An arginine stands out from a strand of a porin family protein from Undibacterium, with a second arginine beside it and a patch of leucines nearby. This protein is our target, and the binder is a 64-residue minibinder with two helices.

Target sequence: MLKQSLAVLALLTAFASAHAQTQPATPFYVGVDLGKSRIDDDHSSNKTSYGMFGGYKFNDHFAAELSLRHLAKDGDAKLTQAGLTVVATAPLTNDFSLLARLGYNRLRVSSDQGSDGESAAMFGLGTSYQINKQMSLRAEFQRYRSNITSVNAGVQYSF

Starting binder sequence: QSEEEEEAVEELIEMLEDLEELVSMVIEIVKNSDGPNEEAIRILEFLRSVVRFLIRAVRRRRRR

Every structure here is modelled, and every verdict on binding is a prediction drawn from the modelled interface, not a measurement.

At the start, the binder's first helix lies across the target's strands. Its acidic D18 pairs with the two target arginines, R106 and R108, while its M15, L16, L19, L22 and V26 cover a largely nonpolar surface that includes target L66, L68, L84 and Y104. Each step alters the working design, the best one so far, and is judged against it. Replaced positions always belong to the binder, and the residues they touch belong to the target.

The first step makes three replacements: E to S at position 14, L to F at position 22 and I to W at position 43. E14 forms a salt bridge with K78, L22 nestles among G83, L84, Y104, N105 and R106, and I43, on the second helix, has no lasting contact. Together they are predicted to weaken binding greatly. The variant has no reliable pose, so no new contacts can be read. A phenyl ring may crowd the space that leucine fills, but the lost charge or the bulky tryptophan could also be responsible.

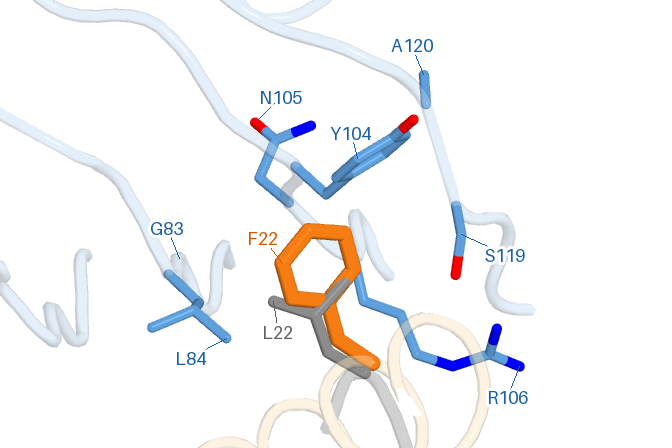
L to F at position 22, overlaid on the earlier pose near G83, L84, Y104 and R106, with the old side chain gray, the new one orange and target residues blue. Throughout, dashed lines are the polar contacts of just the one model drawn; the text counts only contacts that most of the models share.

The second step changes L to F at position 19, where the leucine rests on L66, L68 and A82. The model says this weakens the interface severely, and it cannot place the binder with confidence. Both side chains are hydrophobic, so the likely trouble is size and shape: a rigid ring may hold the helix away from the sheet.

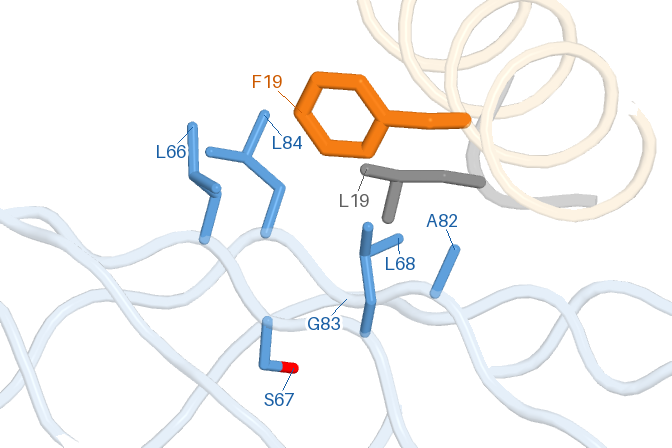
L to F at position 19, beside target L66, L68 and A82.

Next come D to Q at position 18 and E to I at position 39. D18 bridges R106 and R108, whereas E39, on the second helix, has no regular partner. The predicted effect is to reduce binding, and the pose becomes uncertain. Glutamine can form hydrogen bonds but cannot offset the arginines' positive charge, a plausible cause, though position 39 may contribute.

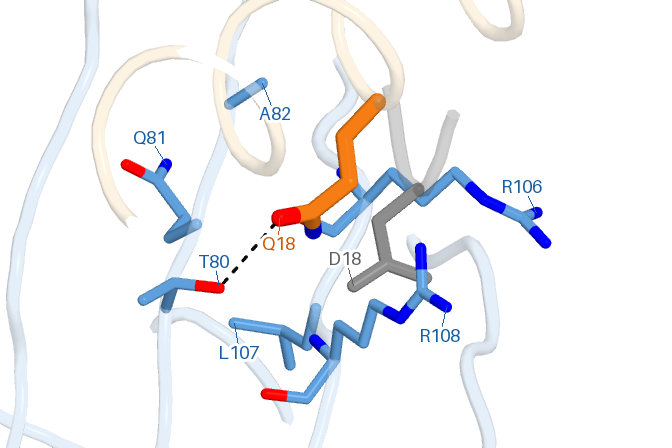
D to Q at position 18, near target R106 and R108.

The fourth step combines E to N at position 11 with D to E at position 18. E11 hydrogen-bonds to H70 and lies against K78 and T80, and D18 holds the arginine pair. The result is much poorer predicted binding, with no dependable pose. Glutamate keeps the charge at 18 but carries it farther out, while asparagine is both shorter than E11 and neutral. Either could upset the polar geometry.

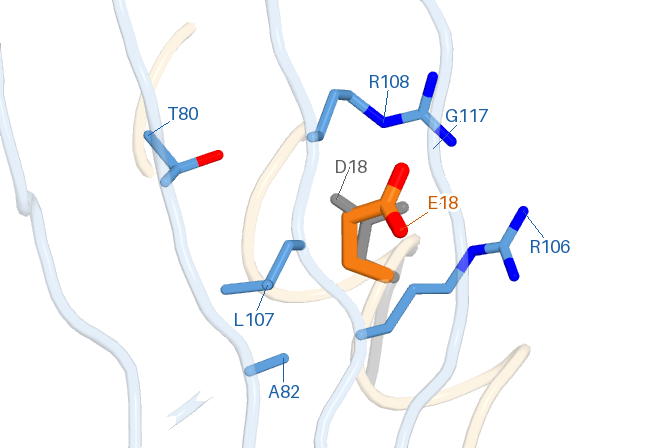
D to E at position 18, overlaid on the earlier pose near target R106 and R108.

The fifth step takes E to D at position 7, E to Q at position 11 and D to N at position 18. E7 only grazes K73, while E11 engages H70 and D18 the arginines. This sequence is expected to bind far more loosely, and it finds no settled position. The two amides nearly match the shapes of the acids they replace, which suggests that charge matters at one or both sites, although the shortening at 7 is not separated out.

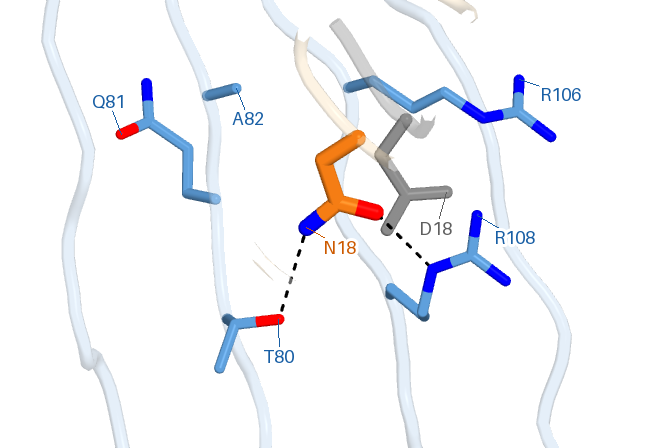
D to N at position 18, with target T80, R106 and R108.

The sixth step pairs D to Y at position 18, the arginines' partner, with V to Q at position 26, which sits on L84 and Y104. In the computation, binding weakens sharply and no clear pose emerges. Tyrosine gives up the salt bridges and adds bulk, and glutamine brings a polar group onto a greasy surface. Both are reasonable suspects.

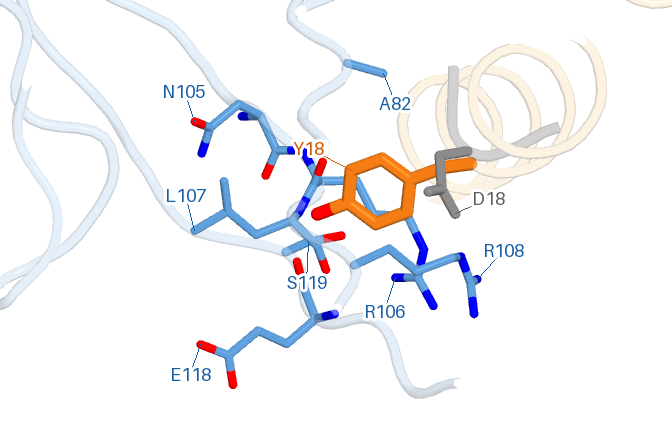
D to Y at position 18, overlaid on the earlier pose near target R106, L107 and R108.

The seventh step changes L to E at position 12 and V to P at position 23. These first-helix residues just brush L68 and L84, respectively. The model says the interface weakens, leaving the binder's placement in doubt. So little contact is at stake that the cause may lie in the binder's fold: proline interrupts a helix's backbone hydrogen bonds, and glutamate is a poor substitute for a packing leucine.

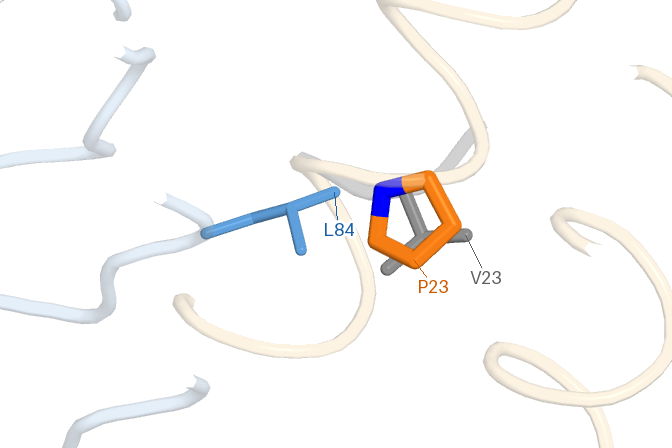
V to P at position 23, overlaid on the earlier pose beside target L84.

The eighth step changes L to M at position 47, a second-helix residue with no consistent target contact. The predicted effect is to improve binding, and this variant becomes the working design. M47 reaches A64, L66 and L84, and the binder's L44 now meets F15 on the target's helix. Methionine is longer than leucine and unbranched, which probably lets it thread onto the hydrophobic patch and bring the second helix into play.

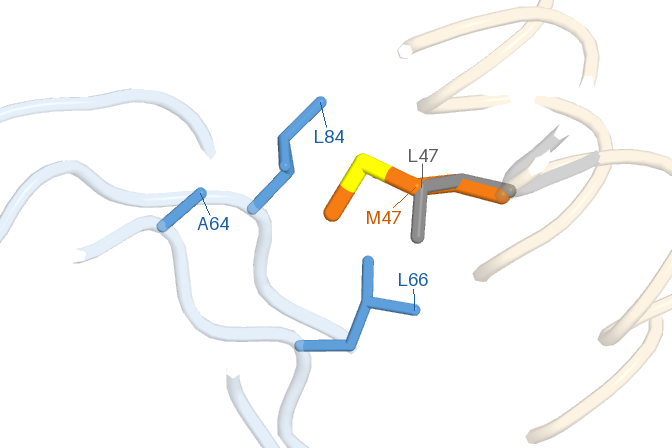
L to M at position 47, with the old binder overlaid on the new pose near target A64, L66 and L84.

The ninth step changes E to R at position 11, where the glutamate still bonds to H70 and lies along K78 and T80. Predicted binding is far poorer, and no trustworthy pose remains. This replacement comes alone, so the loss belongs to this position. Arginine puts a larger, positive group close to a target lysine and probably cannot reproduce the bond to histidine.

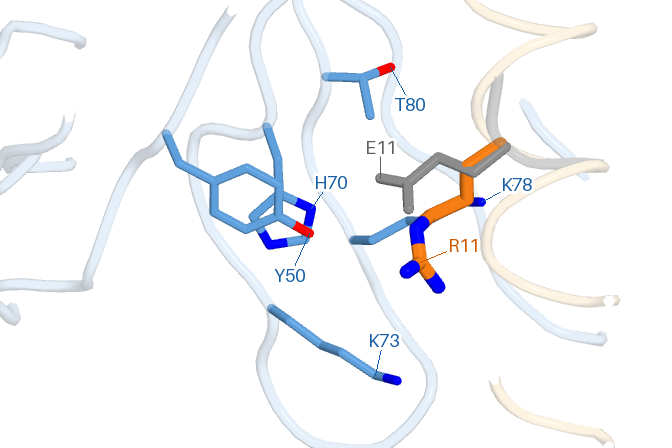
E to R at position 11, overlaid on the earlier pose among target Y50, H70, K73, K78 and T80.

The tenth step brings E to I at position 14, A to G at position 40 and A to L at position 57. In the working design E14 only skims S110, A40 rests on F15, and A57 has no stable contact. The sequence is expected to bind about as tightly as before, and it is not kept. I14 lightly touches R108, G40 loses F15, and L57 finds no partner. Either these changes matter little or their effects cancel.

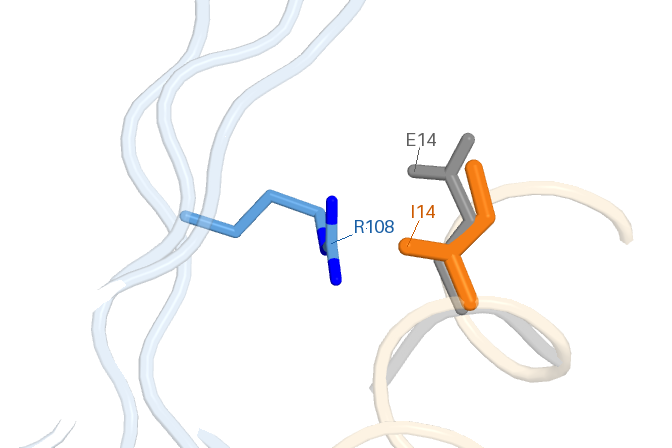
E to I at position 14, with the old binder overlaid on the new pose beside target R108.

The eleventh step takes E to W at position 11 and L to V at position 19. E11 has its partners H70, K78 and T80, and L19 covers L66, L68, A82 and G83. The computation predicts much weaker binding, without a credible pose. A large indole in place of the acid could be enough, given the result with arginine. Valine's own effect is unknown, though its branching suits a helix less well.

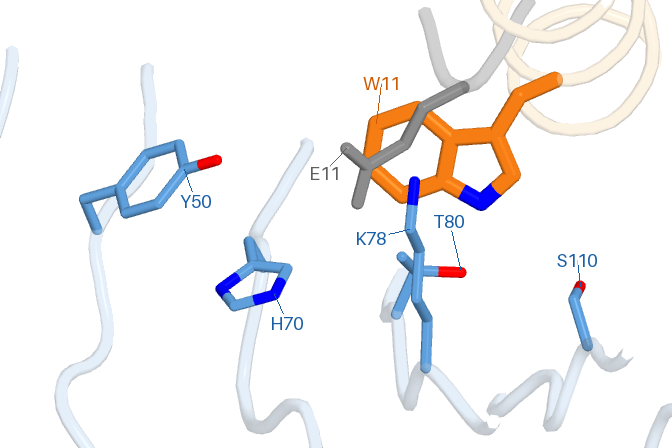
E to W at position 11, near target Y50, H70, K78 and T80.

The twelfth step changes S to A at position 33, in the binder's loop, and V to K at position 51, on its second helix. S33 has a glancing contact with L12, and V51 with L66. The model says the interface weakens greatly, and the pose is unresolved. Lysine may be forcing a charge against the leucine patch, or the loop may need its serine. The faint original contacts do not explain so large a loss.

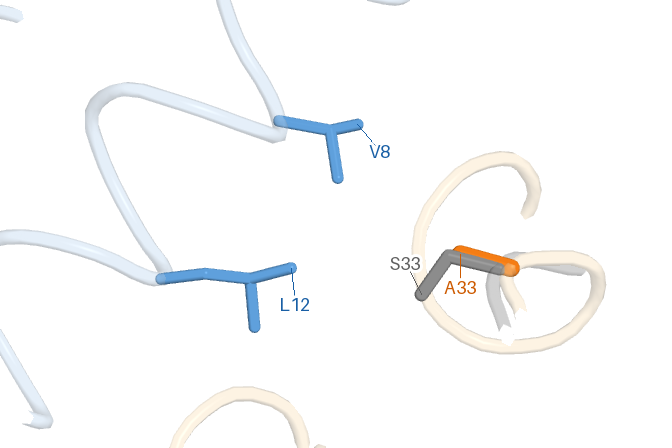
S to A at position 33, near target V8 and L12.

The thirteenth step makes A to F at position 8, L to A at position 19 and A to L at position 57. Neither alanine has a regular contact, whereas L19 spans L66, L68, A82 and G83. The predicted effect is to improve binding, and all three enter the working design. F8 grazes Y50 and M52, A19 retains only L66, and L57 remains unengaged.

Elsewhere, the binder's E7 gains a salt bridge with K73 and its E11 settles against H70, while its V26 leaves Y104 and its M47 leaves L66. A small residue at 19 may let the helix reseat itself, consistent with the earlier failure of phenylalanine there, but no replacement can be credited separately.

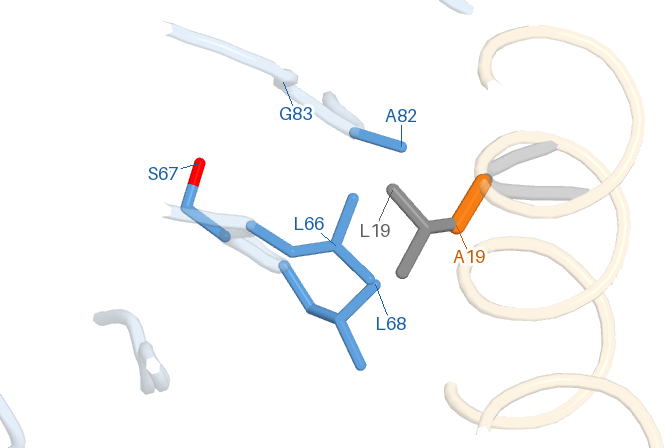
L to A at position 19, beside target L66, L68, A82 and G83.

The fourteenth step pairs I to V at position 43, which now leans on F15, with R to E at position 60, which has no steady partner. Predicted binding improves, and both are carried forward. V43 lies against Y56 and F58, while E60 makes no lasting contact. The shorter side chain may let the second helix fit against these aromatic rings. The charge reversal could also help indirectly, by easing repulsion in the binder's arginine-rich tail.

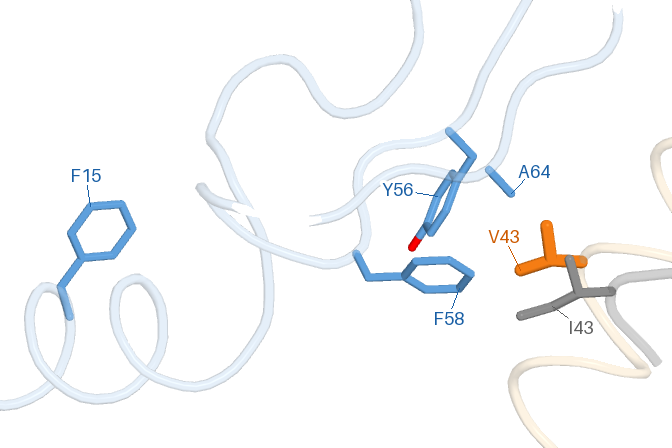
I to V at position 43, among target F15, Y56, F58 and A64.

The fifteenth step takes E to I at position 14 and V to L at position 23. By now E14 lies against R108 and hydrogen-bonds to S110, and V23 touches L66. This sequence is expected to bind more tightly and becomes the working design. I14 keeps the R108 contact without the hydrogen bond, and L23 reaches both L66 and L84. Leucine's added reach is an attractive explanation, since I14 appeared earlier in a neutral combination, but the two are not tested apart.

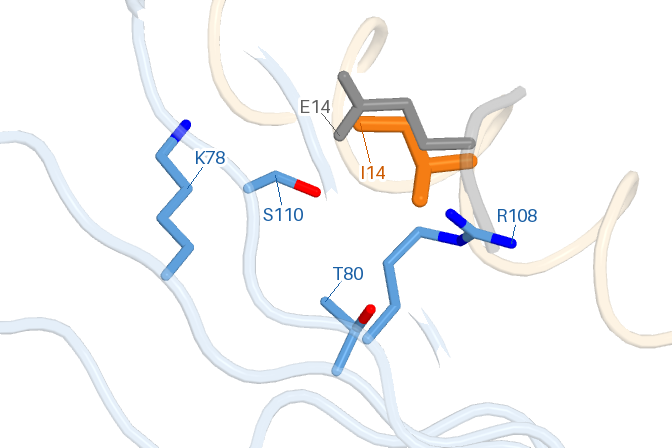
E to I at position 14, near target K78, T80, R108 and S110.

The sixteenth step combines E to Q at position 7, A to S at position 19 and L to R at position 22. E7 pairs with K73, A19 touches L66, and L22 sits among G83, L84, Y104 and R106. The computation predicts a steep loss of binding and yields no firm pose. Each replacement has a plausible cost: a broken salt bridge, a hydroxyl on a nonpolar surface, and a positive charge beside R106.

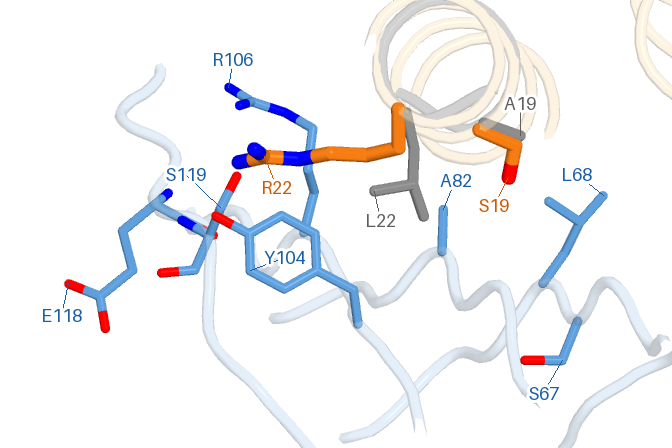
L to R at position 22 and A to S at position 19, overlaid on the earlier pose near target L68, A82, Y104 and R106.

The seventeenth step changes N to F at position 37, a loop residue that brushes L12, and F to E at position 53, a second-helix residue with no regular contact. The model says the interface stays about as strong, and the working design stands. Neither new side chain holds on to the target, which probably explains why such different chemistry is tolerated.

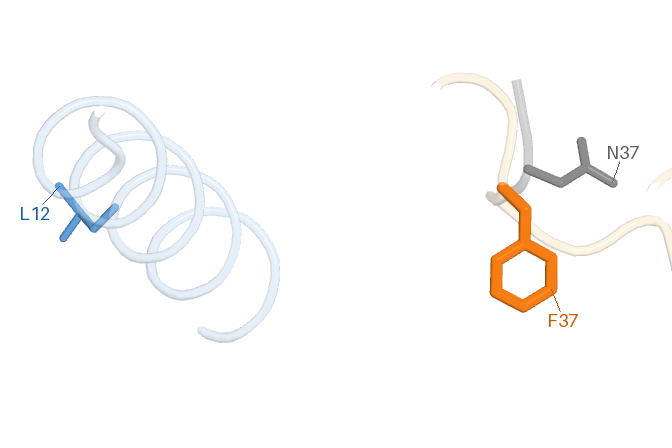
N to F at position 37, beside target L12.

The best design overall is the one from the fifteenth step. It carries F8, I14, A19, L23, V43, M47, L57 and E60, has a confidently modelled interface, and is predicted to bind far better than the start.

Final binder sequence: QSEEEEEFVEELIIMLEDAEELLSMVIEIVKNSDGPNEEAIRVLEFMRSVVRFLIRLVRERRRR

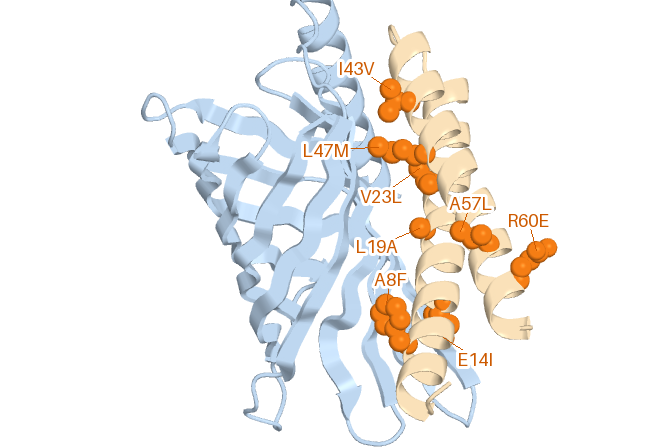
The final complex, with the target pale blue, the binder pale orange and the side chains that differ from the start as orange spheres.

For this target, the predictions favor a helix that lays acids against basic and polar residues and fitted hydrophobic side chains against the leucines. Binder E11 hydrogen-bonds to target Y50 and H70, E7 pairs with K73, D18 with R106 and R108, and E21 with R106. Every variant that alters position 11 or 18 fares worse, although only arginine at 11 is tested alone.

In the nonpolar center, the predictions favor binder M15 and L16 on target L68, a small A19 on L66, and L22, L23, M25 and V26 over the surface formed by L66, L84 and Y104. The second helix adds a compact V43 against target Y56 and F58 and a flexible M47 against G55 and A64, while binder I29, V30 and A40 meet the target's helix. Binder positions 37, 53 and 57 appear permissive.

The clearest things to avoid are a positive charge at binder position 11 and an aromatic ring at 19. With less certainty, because they come in combinations, the predictions also disfavor losing the aspartate at 18, a bulky side chain at 22, polar or charged groups over the leucine patch, and proline within the first helix.